# Nanobody mutations against a Cyanobacteriota nucleotidyl transferase domain protein

The target was a polymerase nucleotidyl transferase domain-containing protein from Cyanobacteriota.

Target sequence: MNEQILNRLDISPLKLTNFCQENYILELSVFGSVLRDDFTKISDIDILVIFDPQIKLSLMDLVGIQYKLEEKIGRKVDLIEKRSIENSHNWIRRKNILETAQIIYQESFFMR

Starting nanobody: QVQLVESGGGLVQAGGSLRLSCAASGRTSSIRLMGWFRQAPGKERDIVAAIFWSDGRTYYADSVKGRFTISRDNAKNTVYLQMNSLKPEDTAVYYCNANVPSGSGPLGEDSWGQGTQVTVSS

Predicted starting complex, target first:
Amino acid sequence: MNEQILNRLDISPLKLTNFCQENYILELSVFGSVLRDDFTKISDIDILVIFDPQIKLSLMDLVGIQYKLEEKIGRKVDLIEKRSIENSHNWIRRKNILETAQIIYQESFFMR
Amino acid sequence: QVQLVESGGGLVQAGGSLRLSCAASGRTSSIRLMGWFRQAPGKERDIVAAIFWSDGRTYYADSVKGRFTISRDNAKNTVYLQMNSLKPEDTAVYYCNANVPSGSGPLGEDSWGQGTQVTVSS
């Protein structure tokens, strides 16, 4: 599962781990077309992240982190904070994303 | 530290255009990104567009791609937002933002302008 997903992202497990550690990411998940058979070479990548809650992250920092990830995987990325989806009033979107998302990186001390 | 002054907002009919300007002053030499966010009534402040100061690469929210263009004038430390094909849902207060380093790490600190109102009538 994760090997197939990482191949679609064109990123090694080591590169993903380093990126997440450098950017204070405790958990990174994918959802959307990357998990389906309709995924193509031009598909965007939908990503959910959880950041270390003790890190003060500005709104523009998110834009910068998304840009850096796009450079590493060579594709457009839609990076969304998972906790913002959990608080979303759009319950259909919230349910669909959270129930289908697959974790591809998780810090060893972040299990809950 | 960094002061930001926006201009160019106003009232415009749907389909029209506006050009926003944001001039940065103060400790501008360390700016990493500048850009625009917007906040509609009852909603959170959302990214519209950003430009990386070192290489000029740009970012756009999906809702504005193809209609809005961000550009910069490094000599004046100014960014512009050309807004074409405006829709009523573009109505918001538009805020200029500059991100500067807040230490030796990969994260920065945002500076914000006072905001400029854009109103698009149907």

Every structure and binding outcome here is a prediction from a modeled interface, not a measurement.

## CDR2 and the target helix around Y67

The first candidate carried R57G in the binder's CDR2, where arginine had rested against target Y67 and formed a salt bridge with target E71. It ranked higher than the starting design and became the reference, the design on which further mutations were made and judged. Glycine only grazed Y67, so accommodating the long arginine may have cost more than its contacts returned.

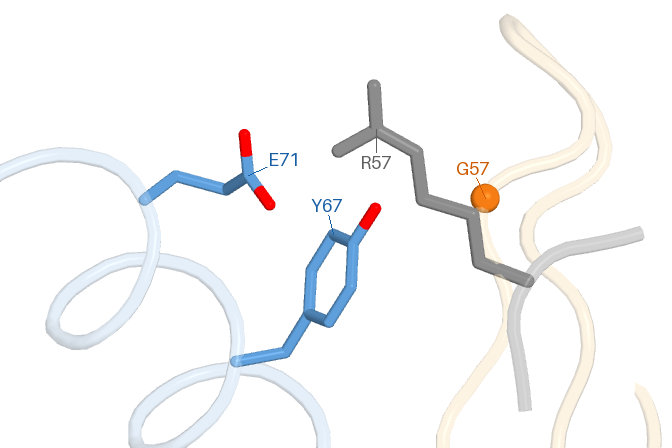
R57G beside target Y67 and E71, with the old side chain in gray, the new residue in orange and target residues in blue. The close-ups each come from a single predicted structure, whose polar contacts are dashed; some don't hold up in repeat predictions, and the text doesn't count them.

A50M replaced a CDR2 alanine that sat against target M60. Predicted binding was far weaker. Methionine reached target M60, V63 and Y67, and binder F52 gained contact with target K68. The added contacts did not explain the loss, though the larger side chain may have crowded a snug site.

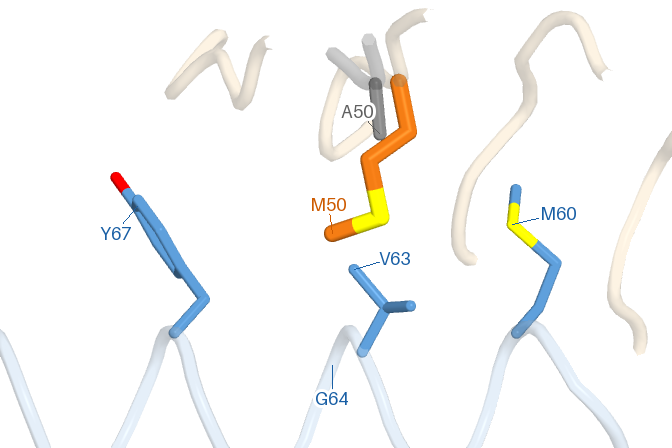
A50M with target M60, V63, G64 and Y67.

F52W and Y59V came together. Binder F52 had touched target G64 and Y67, while binder Y59 lay against target V63 and hydrogen-bonded to Q66. The ranking was about the same, and the reference was kept. Tryptophan retained the phenylalanine's partners and valine met V63 and Y67, suggesting that the bond to Q66 was dispensable or its loss was offset.

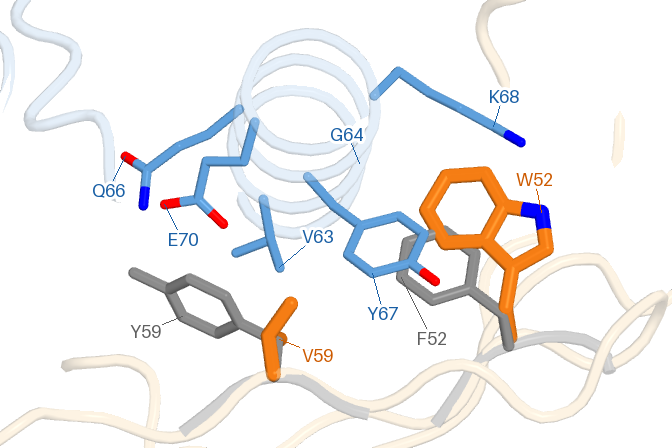
F52W and Y59V with target V63, G64, Q66 and Y67.

## CDR3 at target S58 to D61, and CDR2 at target Y67

N99D changed a CDR3 asparagine that hydrogen-bonded to target S58 and D61 and leaned on M60. The candidate ranked far lower. It could not be placed reliably on the target, plausibly because aspartate removed a hydrogen-bond donor and put a negative charge beside D61.

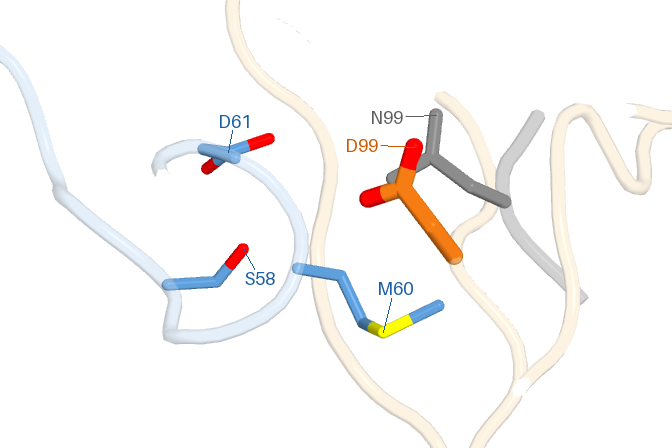
N99D with target S58, M60 and D61.

N99W put a large ring in place of the same amide, which had linked target S58 and D61. Predicted binding weakened. Tryptophan touched target M60 and still hydrogen-bonded to D61, but the bond to S58 disappeared, as did binder R32's salt bridge to D61. Its bulk probably disturbed this polar network.

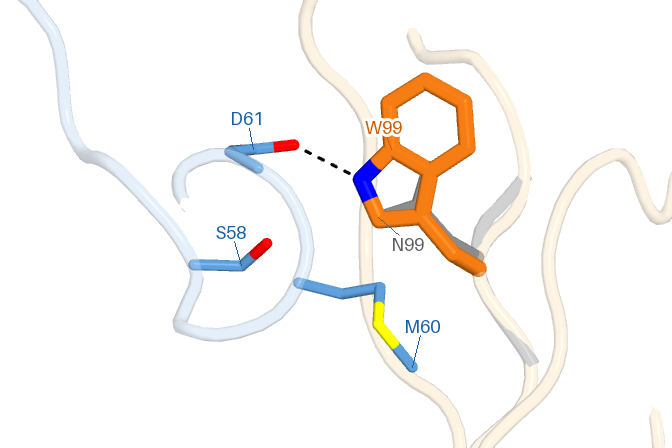
N99W beside target S58, M60 and D61.

The next candidate paired F52Y with G57R, altering the ring against target G64 and Y67 and the glycine that skimmed Y67. It ranked lower. Both new residues met Y67, and arginine formed a salt bridge with target E70. However, binder Y59 lost its bond to target Q66 and binder D110 no longer nestled against target M60, hinting at a less favorable overall fit.

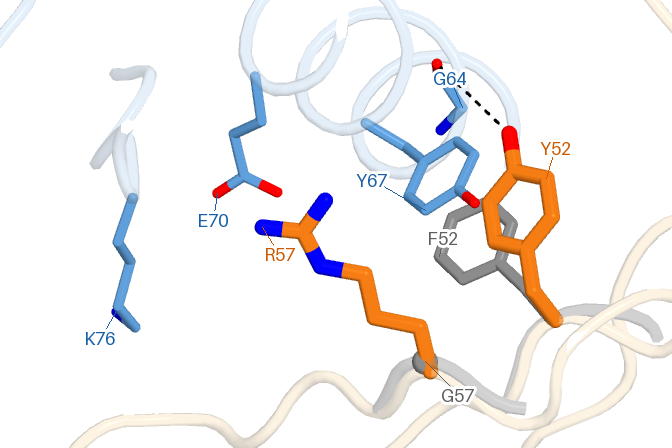
F52Y and G57R near target G64, Y67 and E70, with the old binder laid onto the new pose.

N99K introduced a positive charge where asparagine had bonded to target S58 and D61. The result was weaker predicted binding. Lysine kept the contacts with target S58 and M60 and formed a salt bridge with D61, but binder R32 lost its own bridge and binder Y59 left target Q66. Lysine may simply have displaced R32 as D61's partner.

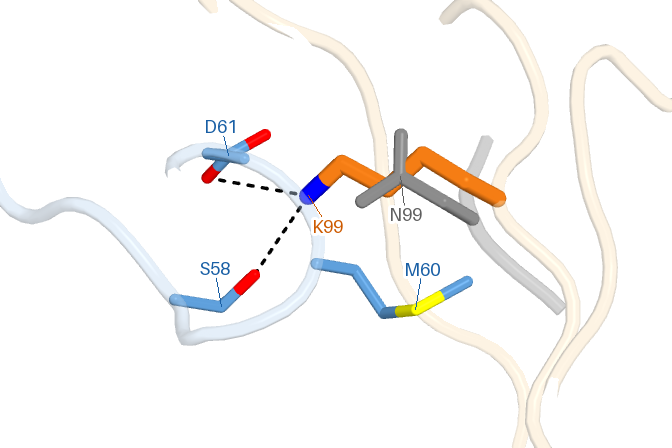
N99K with target S58, M60 and D61.

## CDR3 near target Y24

M34F, N99M and P106E were combined. Binder M34 had brushed target M60, N99 had bonded to target S58 and D61, and P106 had rested on target Y24. This candidate ranked far lower and gave no dependable bound structure. Losing the amide at 99 was a plausible contributor, but the effects could not be separated.

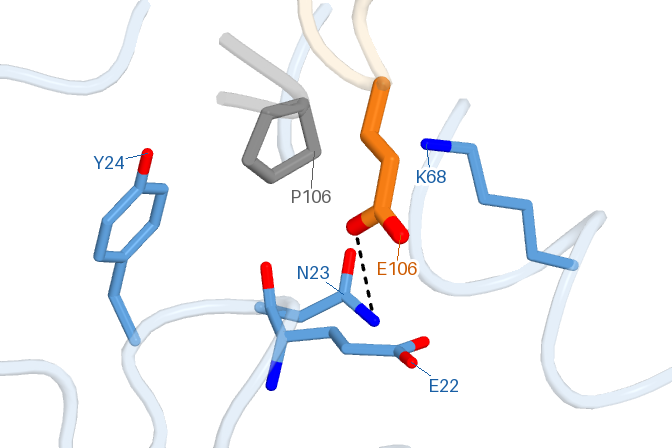
P106E with target E22, N23, Y24 and K68.

F52V and L107V shortened two binder side chains: the phenylalanine against target G64 and Y67, and the CDR3 leucine against target Y24, L57 and D61. Predicted binding was stronger, and this became the reference. V52 still met Y67, while V107 made only glancing contacts. Binder D55 gained a hydrogen bond to Y67 and binder P106 reached L57, although other contacts went, including binder N99's bond to target S58. Smaller residues may have let their neighbors settle closer, but neither mutation was tested alone.

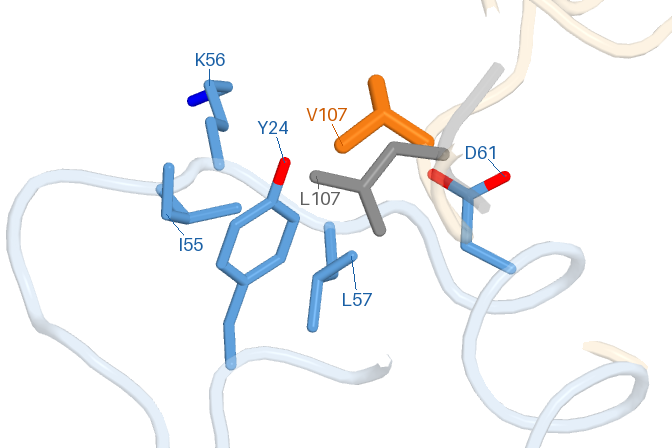
L107V among target Y24, I55, L57 and D61.

## CDR1 and CDR2 over target M60 and V63

M34L, T58P and Y59D followed. Binder M34 and T58 had lightly touched target M60 and K76, respectively, and binder Y59 had lain against target V63. Predicted binding was much weaker, and no reliable complex emerged. Proline might have distorted the CDR2 backbone, or aspartate might have suited the nonpolar V63 poorly.

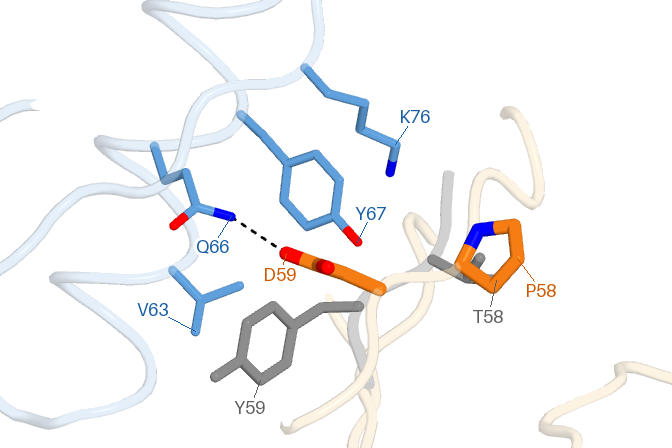
T58P and Y59D with target V63, Q66, Y67 and K76.

Another candidate carried L33Q, V52F and Y59S, at positions that contacted target M60, Y67 and V63, respectively. It ranked higher and became the reference. Q33 stayed against M60 and added a hydrogen bond to its backbone, F52 spanned V63 and Y67, and S59 made no lasting contact. In the binder's framework, I47 regained target V63, and D62 formed a salt bridge with target K76 while nearing the like-charged target D44. The backbone bond, impossible for a leucine side chain, may have helped, but the gain belonged to the set.

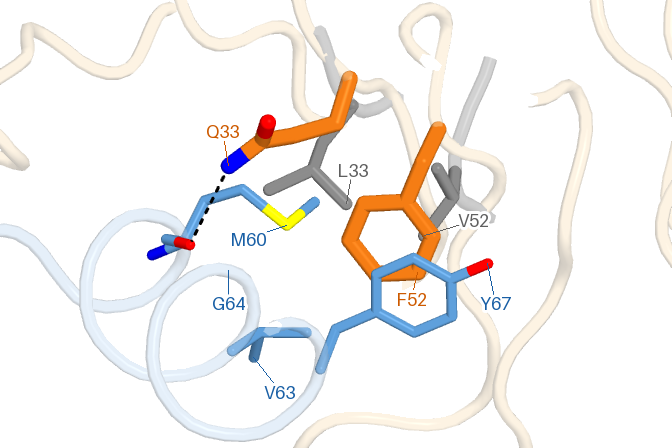
L33Q and V52F with target M60, V63, G64 and Y67.

## The loops around target D61, Y67 and Y24

R32E and G108D placed acids at two binder positions that held target D61, R32 through a salt bridge and G108 through its backbone. The pair ranked far lower. E32 found no stable partner, D108 sat close to D61, and binder S104 lost its hydrogen bond to target Y24. Repulsion had probably replaced attraction around D61.

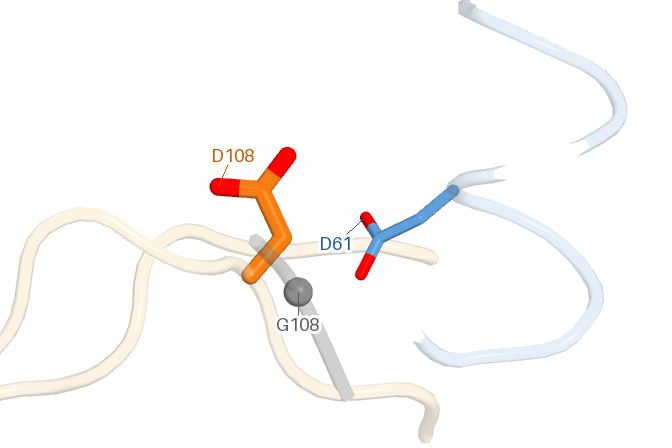
G108D beside target D61.

F52V and V107L changed the ring spanning target V63 and Y67 and the valine on target Y24. Predicted binding fell. Leucine added contact with target I55, but V52 did not reach V63, and binder D55 no longer lay against Y67. Since F52V had earlier been part of a gain alongside L107V, valine seemed preferable at 107, though the backgrounds differed.

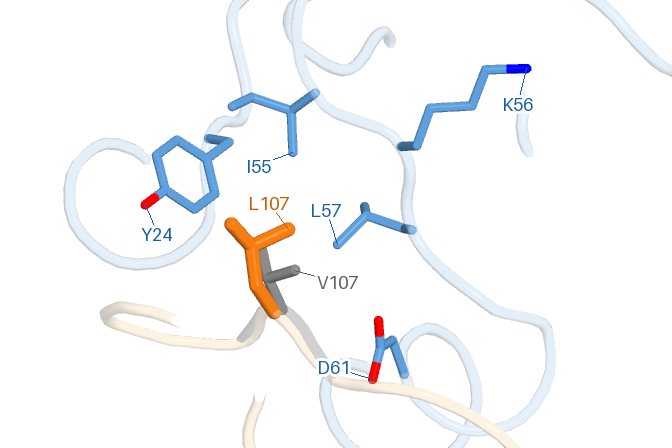
V107L with target Y24, I55, L57 and D61.

F52L was tried with T58M. The phenylalanine had covered target V63 and Y67, whereas the threonine had scarcely reached Y67. This candidate ranked much lower. Leucine kept only Y67, methionine remained peripheral, and binder D55 lost its hold on Y67, including the hydrogen bond. The changes probably loosened CDR2's fit around that tyrosine.

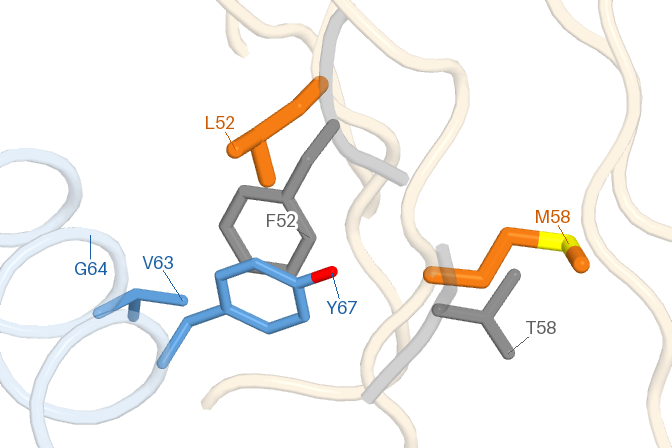
F52L and T58M with target V63, G64 and Y67.

F52N alone exchanged the ring on target V63 and Y67 for a small amide. Predicted binding was weaker. Asparagine touched Y67 and hydrogen-bonded to target E71, but binder I47 left V63, binder A50 left target M60, and binder D55 lost its bond to Y67. New polar contacts apparently did not make up for the lost nonpolar fit.

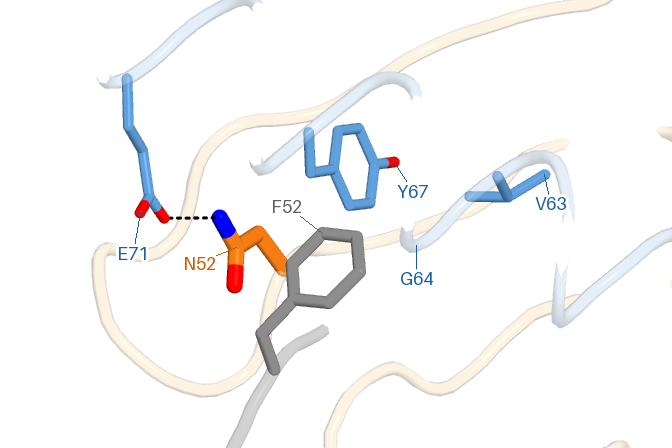
F52N with target V63, Y67 and E71.

G108L added a side chain to the CDR3 glycine whose backbone bonded to target D61. It ranked far lower. Leucine pressed against D61 without that bond, binder S104 lost its bond to target Y24, and binder P106 left target N23 and L57. As with G108D, the loop seemed to need glycine's small size or backbone freedom.

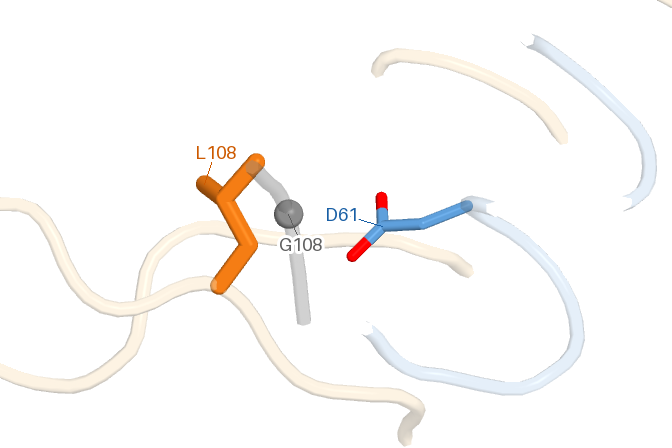
G108L beside target D61.

G57S and P106R altered the glycine skimming target Y67 and the proline nestled among target N23, Y24, L57 and I65. Predicted binding dropped sharply. Serine hydrogen-bonded to Y67. Arginine formed a salt bridge with target E22 and a backbone bond to Y24, but approached the positive target K68 and gave up proline's other partners. Losing that compact fit may have outweighed the polar gains, though serine could also have contributed.

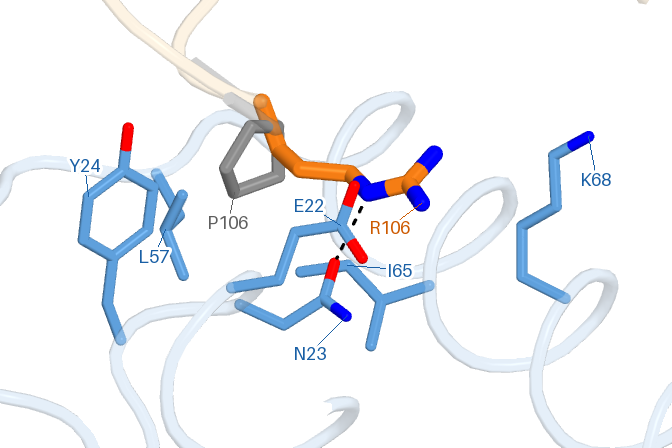
P106R among target E22, N23, Y24, L57, I65 and K68.

R32Y and F52Y replaced the arginine paired with target D61 and the phenylalanine on target V63 and Y67. The candidate ranked far lower. Y32 had no persistent contact, Y52 met only Y67, and binder S104 and P106 lost contacts with target Y24 and L57, respectively. The missing salt bridge was a likely factor, although R32 was never mutated alone.

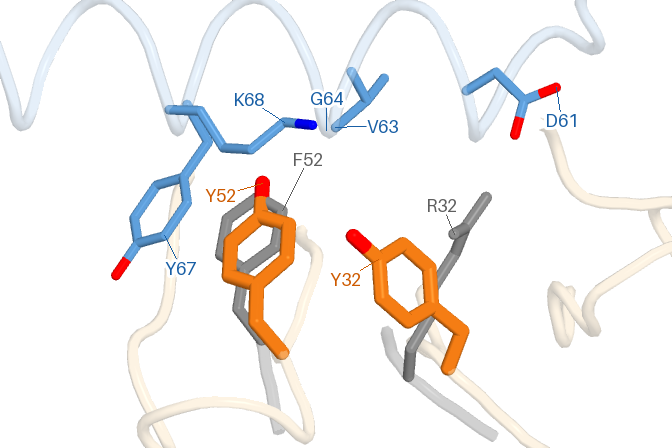
R32Y and F52Y with target D61, V63 and Y67.

## What the predictions favored at this interface

The best design was the reference established by L33Q, V52F and Y59S. It ranked far higher than the start and differed from it by L33Q, R57G, Y59S and L107V, with position 52 back at phenylalanine.

Final nanobody: QVQLVESGGGLVQAGGSLRLSCAASGRTSSIRQMGWFRQAPGKERDIVAAIFWSDGGTSYADSVKGRFTISRDNAKNTVYLQMNSLKPEDTAVYYCNANVPSGSGPVGEDSWGQGTQVTVSS

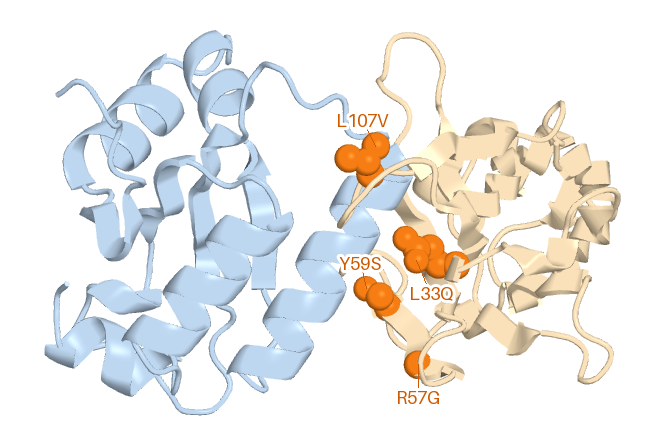
The whole final complex, with the target in pale blue, the binder in pale orange and side chains that differ from the start as orange spheres.

The predictions favored a binder that covered the target's nonpolar L59, M60 and V63 with F37, I47, W112 and a small A50, while binder Q33 and D110 hydrogen-bonded to the backbone there. Target D61 was best served by a positive R32, a neutral amide at N99 and the backbone of G108. Around target Y67, the preferred combination was a phenyl ring at 52, a hydrogen-bonding D55 and glycine at 57. Near target Y24, it was a polar S104 with compact P106 and V107. Several of these preferences rested on combined mutations or on contacts alone.

The predictions argued against new acids near target D61, extra bulk at binder positions 50, 99 and 108, and trading a close fit for salt bridges at the edge of the site.